User: How does this minibinder sit on its target, a NUDIX domain-containing protein from Alphaproteobacteria?

Target: MRRGGTTRTSCGVVVSDGRQVLLGHATRSVLWDIPKGLAEAGEAFAAAARRELEEETGLRAPAETLHDLGVHAYLRGKDLALFAWRPESMPDPAGLHCRSMMRTPEGRWIPEFDRFAVLPWEEALTRVGRSMARVLAEVRDGPGWPFR

Starting design: DDDEILERLKKIFRRIKAVFRKRYGESIKDPKFVERMDEEFEDLLSADSPEEFIEILKFFLAFFGLSIETLRELLQ

The two are predicted to dock like this:
């Protein structure tokens, strides 16, 4: 576990059936994102990814069903540890709920995601930030991608 | 020259990012907000033209609840 260094690791789950991807809309933003967040002290990356998935969507992925996609350079000073997960069926976005709240500079509490979508990969890549689009395309096209 | 204009805009906003991390990292100690802040700055700094930069900037300001004048004050 690295703490106090210049690089942090955000841990995320790519919820996918091979054709579509789950995204959440970042509240007050034009950007969409995968469920993700920083690992806590002493927390394994897979555990962090599962915790963030549940907090931000309500989805519970059994640990043995996650496929490790590796750690990727993401933003300056931040790596991204990704895991692929294929649920029995892709979720209905209307049934998802983000419990994870963040405090804005003006002192308001807002959810990290305010709505969700299940989108084909091509559309999903146009909705996320450029660095996330690069990493997602790399893992989708990479030899470790588990869902054809 | 659009490339020169864009690079000057990006330089300004890299400075603003440093000010934001200092100001908000001490005043609001919420790592989730700081993480989202970094992603909003990265989106803005990834623009490919001044026109795209300005379009993203409008949403950026709305996200932070800021005006151009407030940004100018933060740089001083």
């Amino acid at each position: 576990m690295r703490r106090g260094g210049t690089t942090r690791t955000s841990c995320g789950v790519v919820v996918s059936d091979g054709r579509q991807v789950l995204l959440g809309h970042a509240t007050r933003s034009v950007l969409w994102d995968i469920p993700k967040g920083l690992a806590e002290a002493g927390e394994a990356f897979a555990a962090a990814a599962r915790r963030e998935l549940e907090e931000e969507t309500g989805l519970r992925a059994p640990a043995e069903t996650l496929h490790d996609l590796g750690v990727h350079a993401y933003l300056r000073g931040k790596d991204l540890a990704l895991f692929a997960w294929r649920p029995e069926s892709m979720p209905d976005p209307a049934g998802l709920h983000c419990r994870s709240m963040m405090r804005t500079p003006e002192g308001r509490w807002i959810p990290e995601f305010d709505r969700f979508a299940v989108l084909p990969w091509e559309e999903a890549l146009t909705r996320v930030g450029r660095s996330m689009a690069r990493v997602l395309a790399e893992v989708r096209d990479g030899p470790g991608w588990p869902f054809r | 020259d659009d490339d020169e204009i864009l690079e000057r805009l990006k330089k300004i906003f890299r400075r603003i990012k440093a000010v934001f991390r200092k100001r908000y990292g001490e005043s609001i100690k919420d790592p989730k907000f700081v993480e989202r802040m970094d992603e909003e700055f990265e989106d803005l700094l990834s623009a490919d033209s001044p026109e795209e930069f300005i379009e993203i900037l409008k949403f950026f300001l709305a996200f932070f609840g800021l005006s151009i004048e407030t940004l100018r004050e933060l740089l001083q």

Expert: All structures and binding outcomes here are computed, not measured. The binder's third helix supplies most contacts: Phe33 rests on target Met102, Thr104 and Pro105, while Glu35 and Glu39 pair with target Lys78 and Lys36. Binder Asp48 pairs with target Arg130, and the fourth helix meets target Arg28 and Val30.

User: What does Ser27Ala/Asp48Gln/Phe64Leu do?

Expert: Predicted affinity is higher, making this the current lead. Gln48 trades the salt bridge to target Arg130 for packing, Ala27 makes no steady contact, and Leu64 only grazes the target. These contacts don't explain the gain.

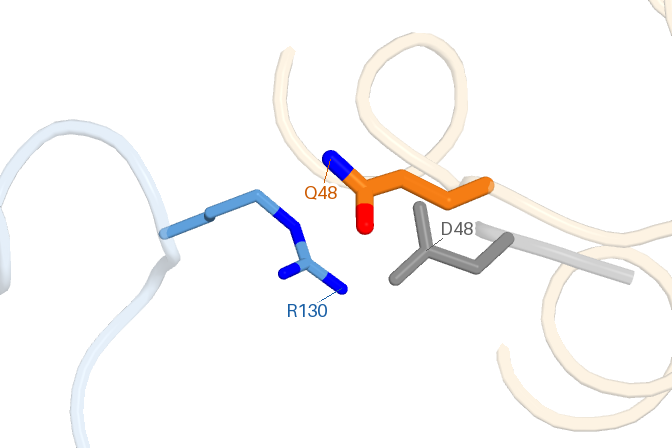
Asp48Gln beside target Arg130, with the old side chain gray, the new one orange and target residues blue. These views use one predicted model apiece and draw its polar contacts as dashes; the description keeps to bonds found in a majority of the models.

User: And Gln48Arg?

Expert: Predicted affinity is essentially unchanged, so Gln48 stays. Arginine still packs against target Arg130 despite their like charges, suggesting some tolerance at this loop position.

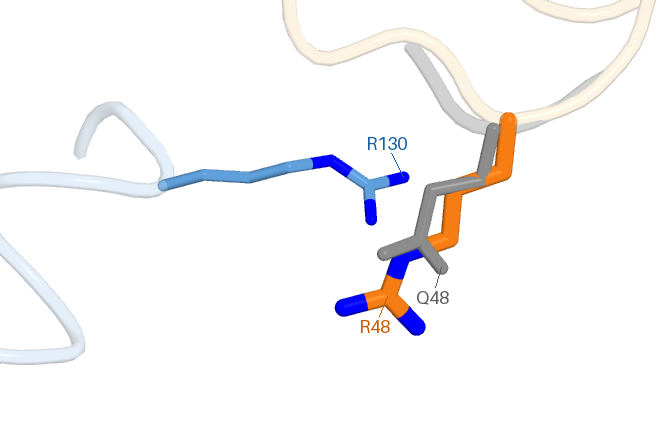
Gln48Arg beside target Arg130.

User: What about Glu35Arg/Glu40Ala/Glu42Tyr/Phe63Met?

Expert: Predicted affinity is lower, and the current lead stands. Arg35 exchanges salt bridges to target Arg8 and Lys78 for one to Glu112, and Ala40 loses the hydrogen bond to target Ser29. Tyr42 and Met63 pack more widely, though Met63 drops a backbone hydrogen bond to target Arg28. The polar losses may outweigh the packing.

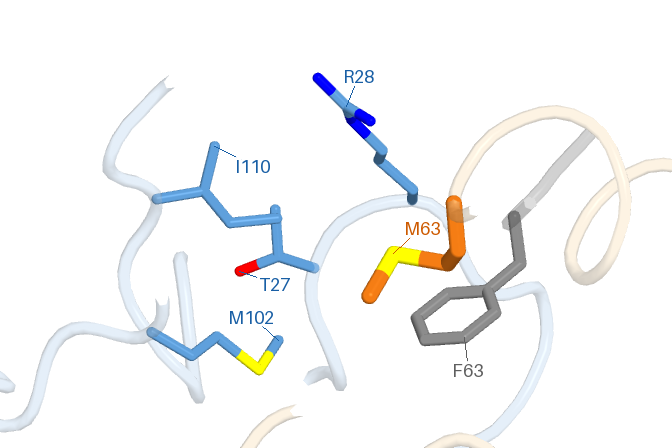
Phe63Met with target Thr27, Arg28, Met102 and Ile110.

User: How does Phe20Tyr fare?

Expert: It gives higher predicted affinity and becomes the current lead. Either ring, in the first helix, only brushes target Pro105, so the contacts leave the added hydroxyl's benefit unexplained.

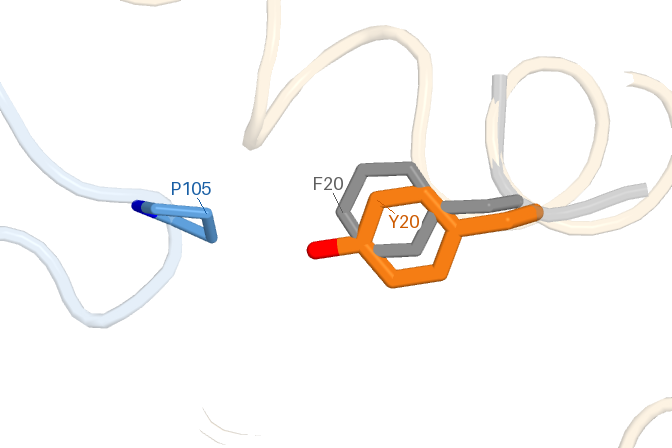
Phe20Tyr near target Pro105.

User: And Asp43Leu?

Expert: Predicted affinity is lower, so Asp43 stays. Both side chains pack against target Leu31 from the third helix, but leucine cannot keep aspartate's hydrogen bond to the target's Arg130 backbone. The site probably wants a polar group alongside the packing.

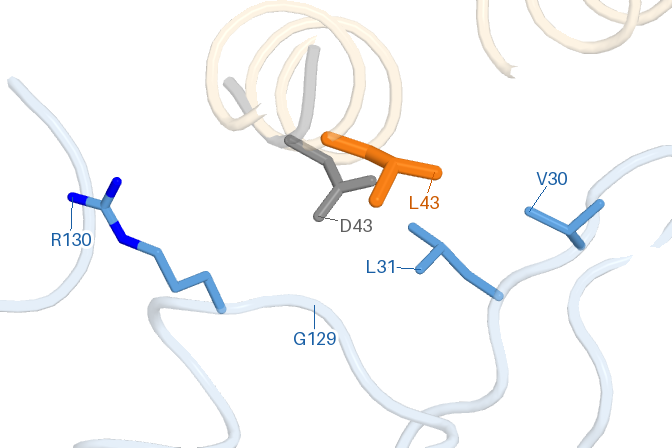
Asp43Leu with target Val30, Leu31, Gly129 and Arg130.

User: What happens with Asp43Asn/Glu52Arg/Phe59Arg/Leu64His?

Expert: Predicted affinity is much lower, and none is kept. Asn43 and Arg52 lose their respective hydrogen bond and salt bridge to target Arg130. Arg59 puts a charge against hydrophobic target Val30, His64 has no steady contact, and binder Phe63 loses its backbone bond to target Arg28. Several of these could contribute.

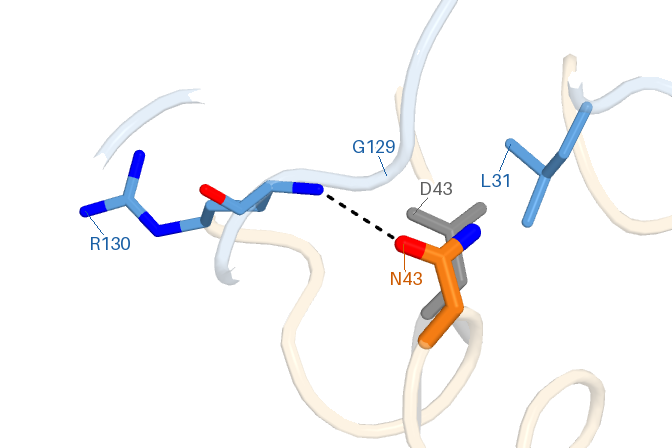
Asp43Asn with target Leu31, Gly129 and Arg130.

User: What about Gly65Asp?

Expert: The current lead holds, because predicted affinity is lower. Either loop residue scarcely reaches target Arg28, and binder Phe63 stops packing there. In this setting, aspartate may disturb its neighbors without finding a partner.

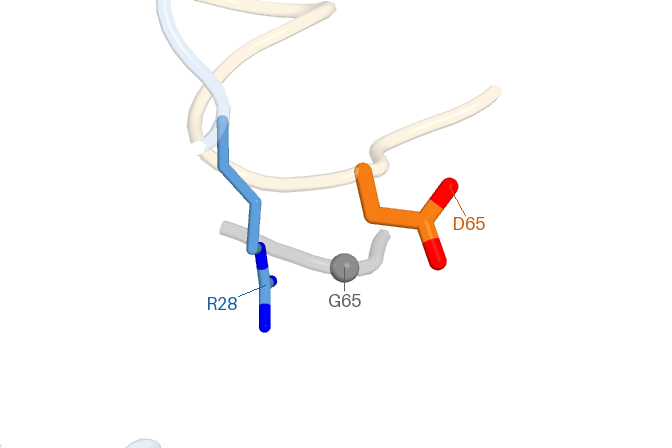
Gly65Asp near target Arg28.

User: And Phe33Leu/Glu35Gln/Ala62Asn?

Expert: Predicted affinity is far lower, so these are dropped. The smaller Leu33 no longer reaches target Met102, and neutral Gln35 forfeits the salt bridges to target Arg8 and Lys78. Asn62 remains marginal, while binder Arg36 leaves target Ala26. Losing both packing and charge pairing plausibly explains it.

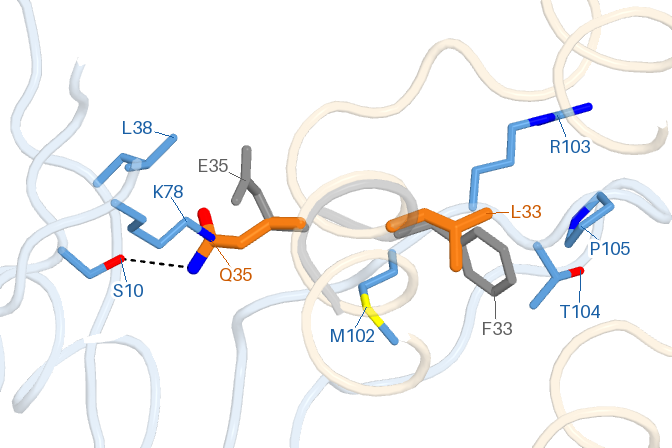
Phe33Leu/Glu35Gln with target Leu38, Lys78 and Met102 through Pro105.

User: How about Glu35Ala/Glu40Gln/Gln48Arg?

Expert: This design has lower predicted affinity and is set aside. Ala35 gives up both salt bridges and its packing on target Leu38, and binder Arg36 leaves target Met102. Gln40 keeps the hydrogen bond to target Ser29, and Arg48 made little difference alone, so Ala35 is the likeliest cause.

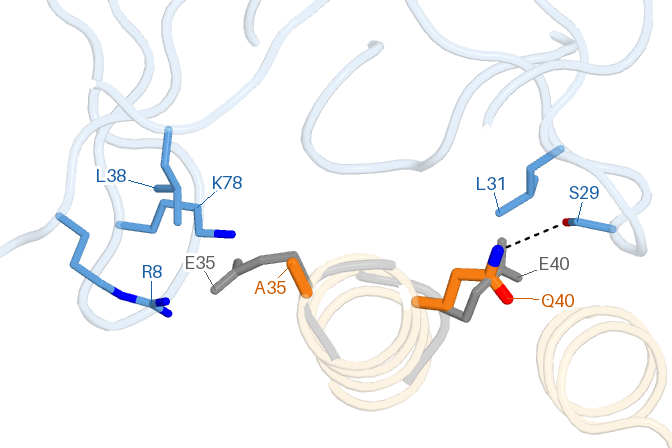
Glu40Gln/Glu35Ala with target Arg8, Ser29, Leu31, Leu38 and Lys78.

User: What does Asp30Trp/Arg36Leu/Glu42Arg/Phe59Lys do?

Expert: Predicted affinity is lower, leaving the current lead in place. The binder shifts: Trp30 and Arg42 form hydrogen bonds to target Glu112 and Ser131, while Lys59 stays on target Val30. Leu36, however, loses the salt bridge to target Asp33, and binder Glu35 parts from target Arg8. The shift makes individual effects hard to separate.

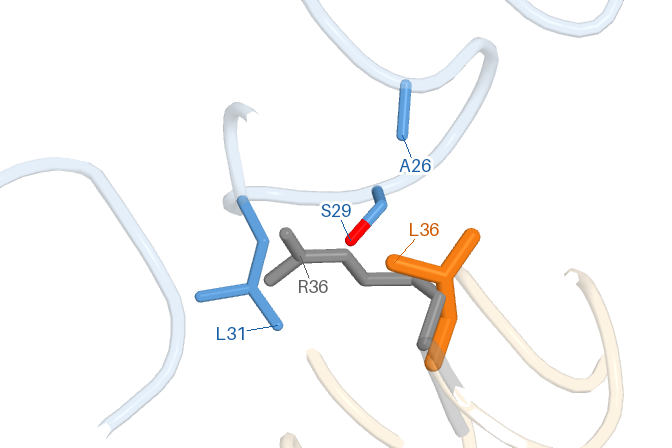
Arg36Leu with target Ala26, Ser29 and Leu31, the old binder laid onto the new pose.

User: And Asp30Asn/Asp43Lys/Ser46Glu?

Expert: With higher predicted affinity, this becomes the current lead. Asn30 adds a hydrogen bond to the target's Arg103 backbone, and Glu46 adds hydrogen bonds to target Ser131. Lys43 still packs on target Leu31 and replaces its backbone bond with a salt bridge to target Asp33, which binder Arg36 relinquishes. Any of these polar contacts could help.

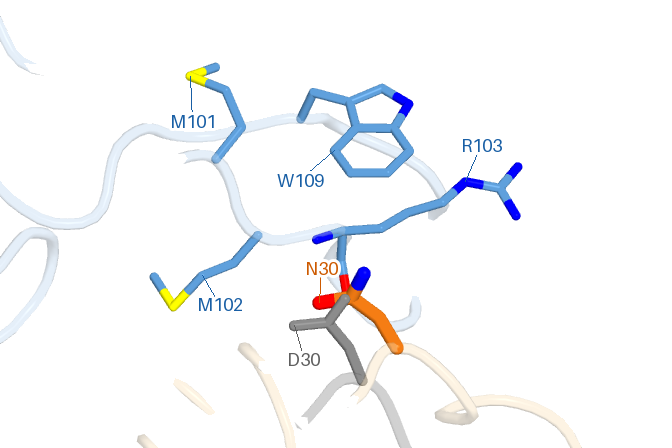
Asp30Asn with target Met101, Met102, Arg103 and Trp109.

User: What about Phe63Leu?

Expert: Predicted affinity is higher, and Leu63 joins the current lead. Leucine keeps the contact with target Arg28 but leaves Met102. Binder Phe33 regains target Met102 and binder Ala27 meets target Pro105, so the smaller side chain may let other residues settle closer.

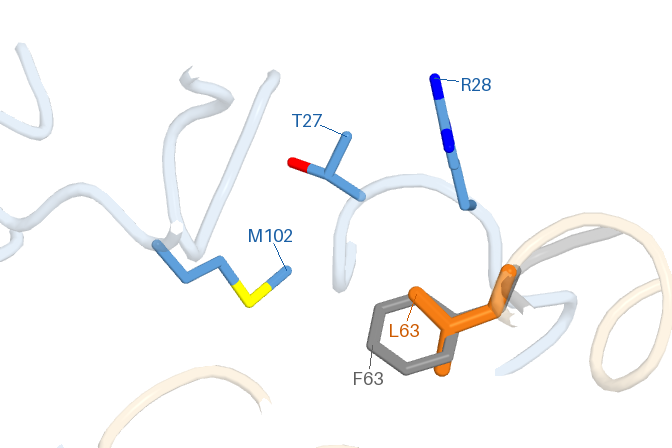
Phe63Leu with target Thr27, Arg28 and Met102.

User: And Ala27Ile/Asn30Trp/Leu64Val?

Expert: These give lower predicted affinity and are not kept. Ile27 loses target Pro105, while Val64, like leucine, just skims it. Trp30 spreads across target Arg103 to Pro105 without asparagine's hydrogen bond, and binder Lys32 and Phe33 leave target Met102. Added bulk may disrupt the fit here.

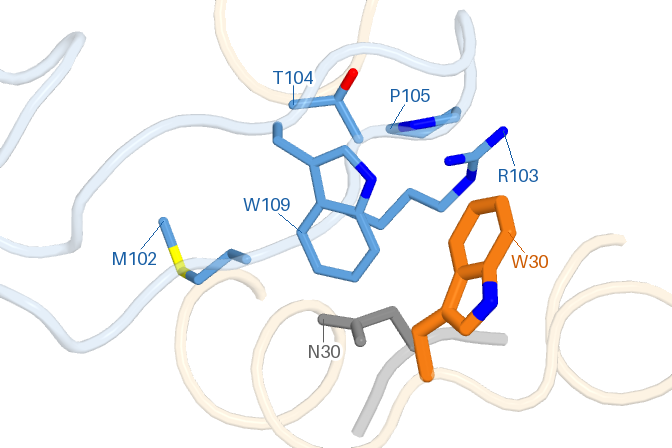
Asn30Trp with target Met102 through Pro105 and Trp109.

User: How does Phe33Ser/Arg36Trp/Glu52Asp/Ala62Asp fare?

Expert: Predicted affinity is much lower, so the current lead remains. Ser33 hydrogen-bonds to target Arg103 but abandons the rest of the ring's patch, and Trp36 loses a bond to the target's Thr27 backbone. The shorter Asp52 no longer pairs with target Arg130, and Asp62 has no steady partner. The cost is probably shared.

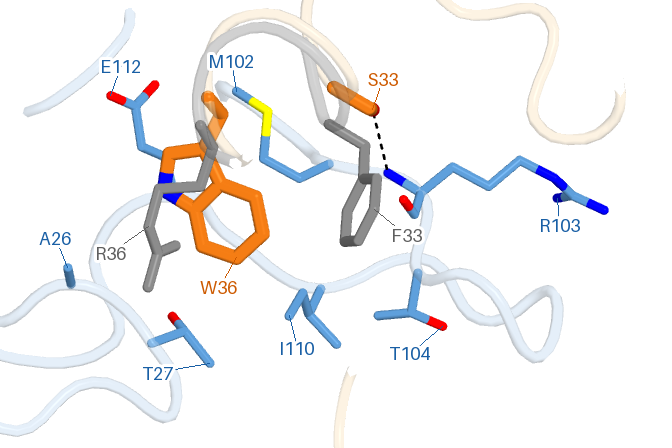
Arg36Trp/Phe33Ser with target Ala26, Thr27, Met102, Arg103 and Glu112.

User: What about Gly25Pro/Gln48Glu/Ala62Ile/Gly65Asp?

Expert: Predicted affinity is higher, and all four enter the current lead. Glu48 adds a salt bridge to its packing on target Arg130, Ile62 packs against target Arg28, and Pro25 makes no steady contact. Asp65 now rests on target Pro105 and Glu106, despite the latter's like charge. It lowered predicted affinity alone earlier, so it may depend on context or be offset by the others.

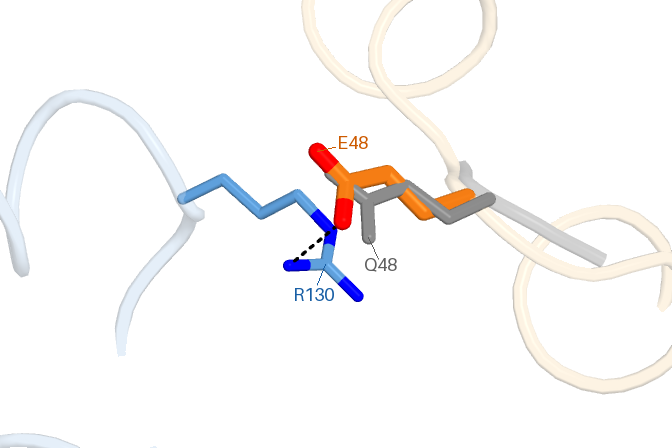
Gln48Glu beside target Arg130.

User: And Glu40Asp?

Expert: Predicted affinity is about level, so Glu40 stays. The shorter acid loses the hydrogen bond to target Ser29, suggesting that bond is dispensable. Elsewhere, binder Arg36 gains a bond to the target's backbone and binder Asn30 loses one.

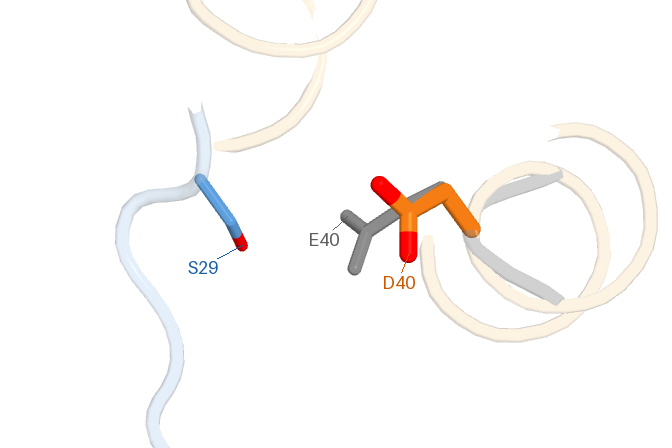
Glu40Asp beside target Ser29.

User: What does Phe33Tyr/Glu55Tyr/Asp65Lys do?

Expert: It leaves predicted affinity far lower and is not kept. Tyr33 holds target Pro105 and adds Thr104, while Tyr55 stays on target Val30. Lys65 leaves target Pro105 and brings positive charge near target Arg28, from which binder Phe59 withdraws. Repulsion may contribute, but the contacts don't fully explain so large a drop.

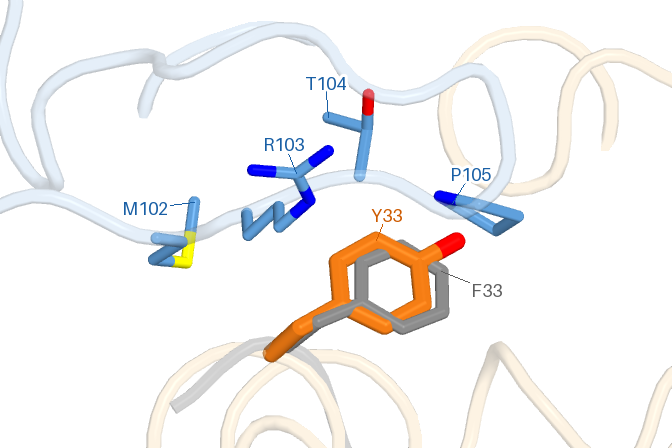
Phe33Tyr with target Met102 through Pro105.

User: Which design is best overall?

Expert: The lead completed by Gly25Pro/Gln48Glu/Ala62Ile/Gly65Asp. Its predicted affinity is far higher than the starting design's, and its interface is modelled confidently.

Final design: DDDEILERLKKIFRRIKAVYRKRYPEAIKNPKFVERMDEEFEKLLEAESPEEFIEILKFFLILLDLSIETLRELLQ

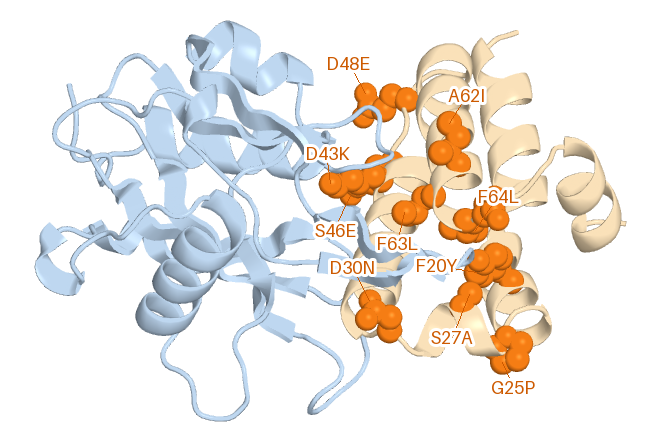
The final complex, with the target pale blue, the binder pale orange and side chains that differ from the start as orange spheres.

User: So what does this target want from a binder?

Expert: The predictions favor a third helix that matches the target's charges: Glu35 for target Arg8 and Lys78, Glu39 for target Lys36 and Lys78, and Lys43 for target Asp33. They also favor long acids at binder positions 46, 48 and 52, near target Arg130 and Ser131, and Asn30 and Arg36 bonding to the target's backbone.

For packing, they favor Phe33 on target Pro105, and hydrophobic Phe59, Ile62 and Leu63 around target Arg28 and Val30. Binder Tyr20 helps for unclear reasons, while positions 40 and 48 tolerate some change.

They disfavor leucine at binder position 43, as well as designs that replace Phe33, Glu35, Arg36 or Glu52, put tryptophan at 30, or put positive charge at 59 or 65. Apart from Leu43, these warnings come from combined mutations, so each is less certain individually.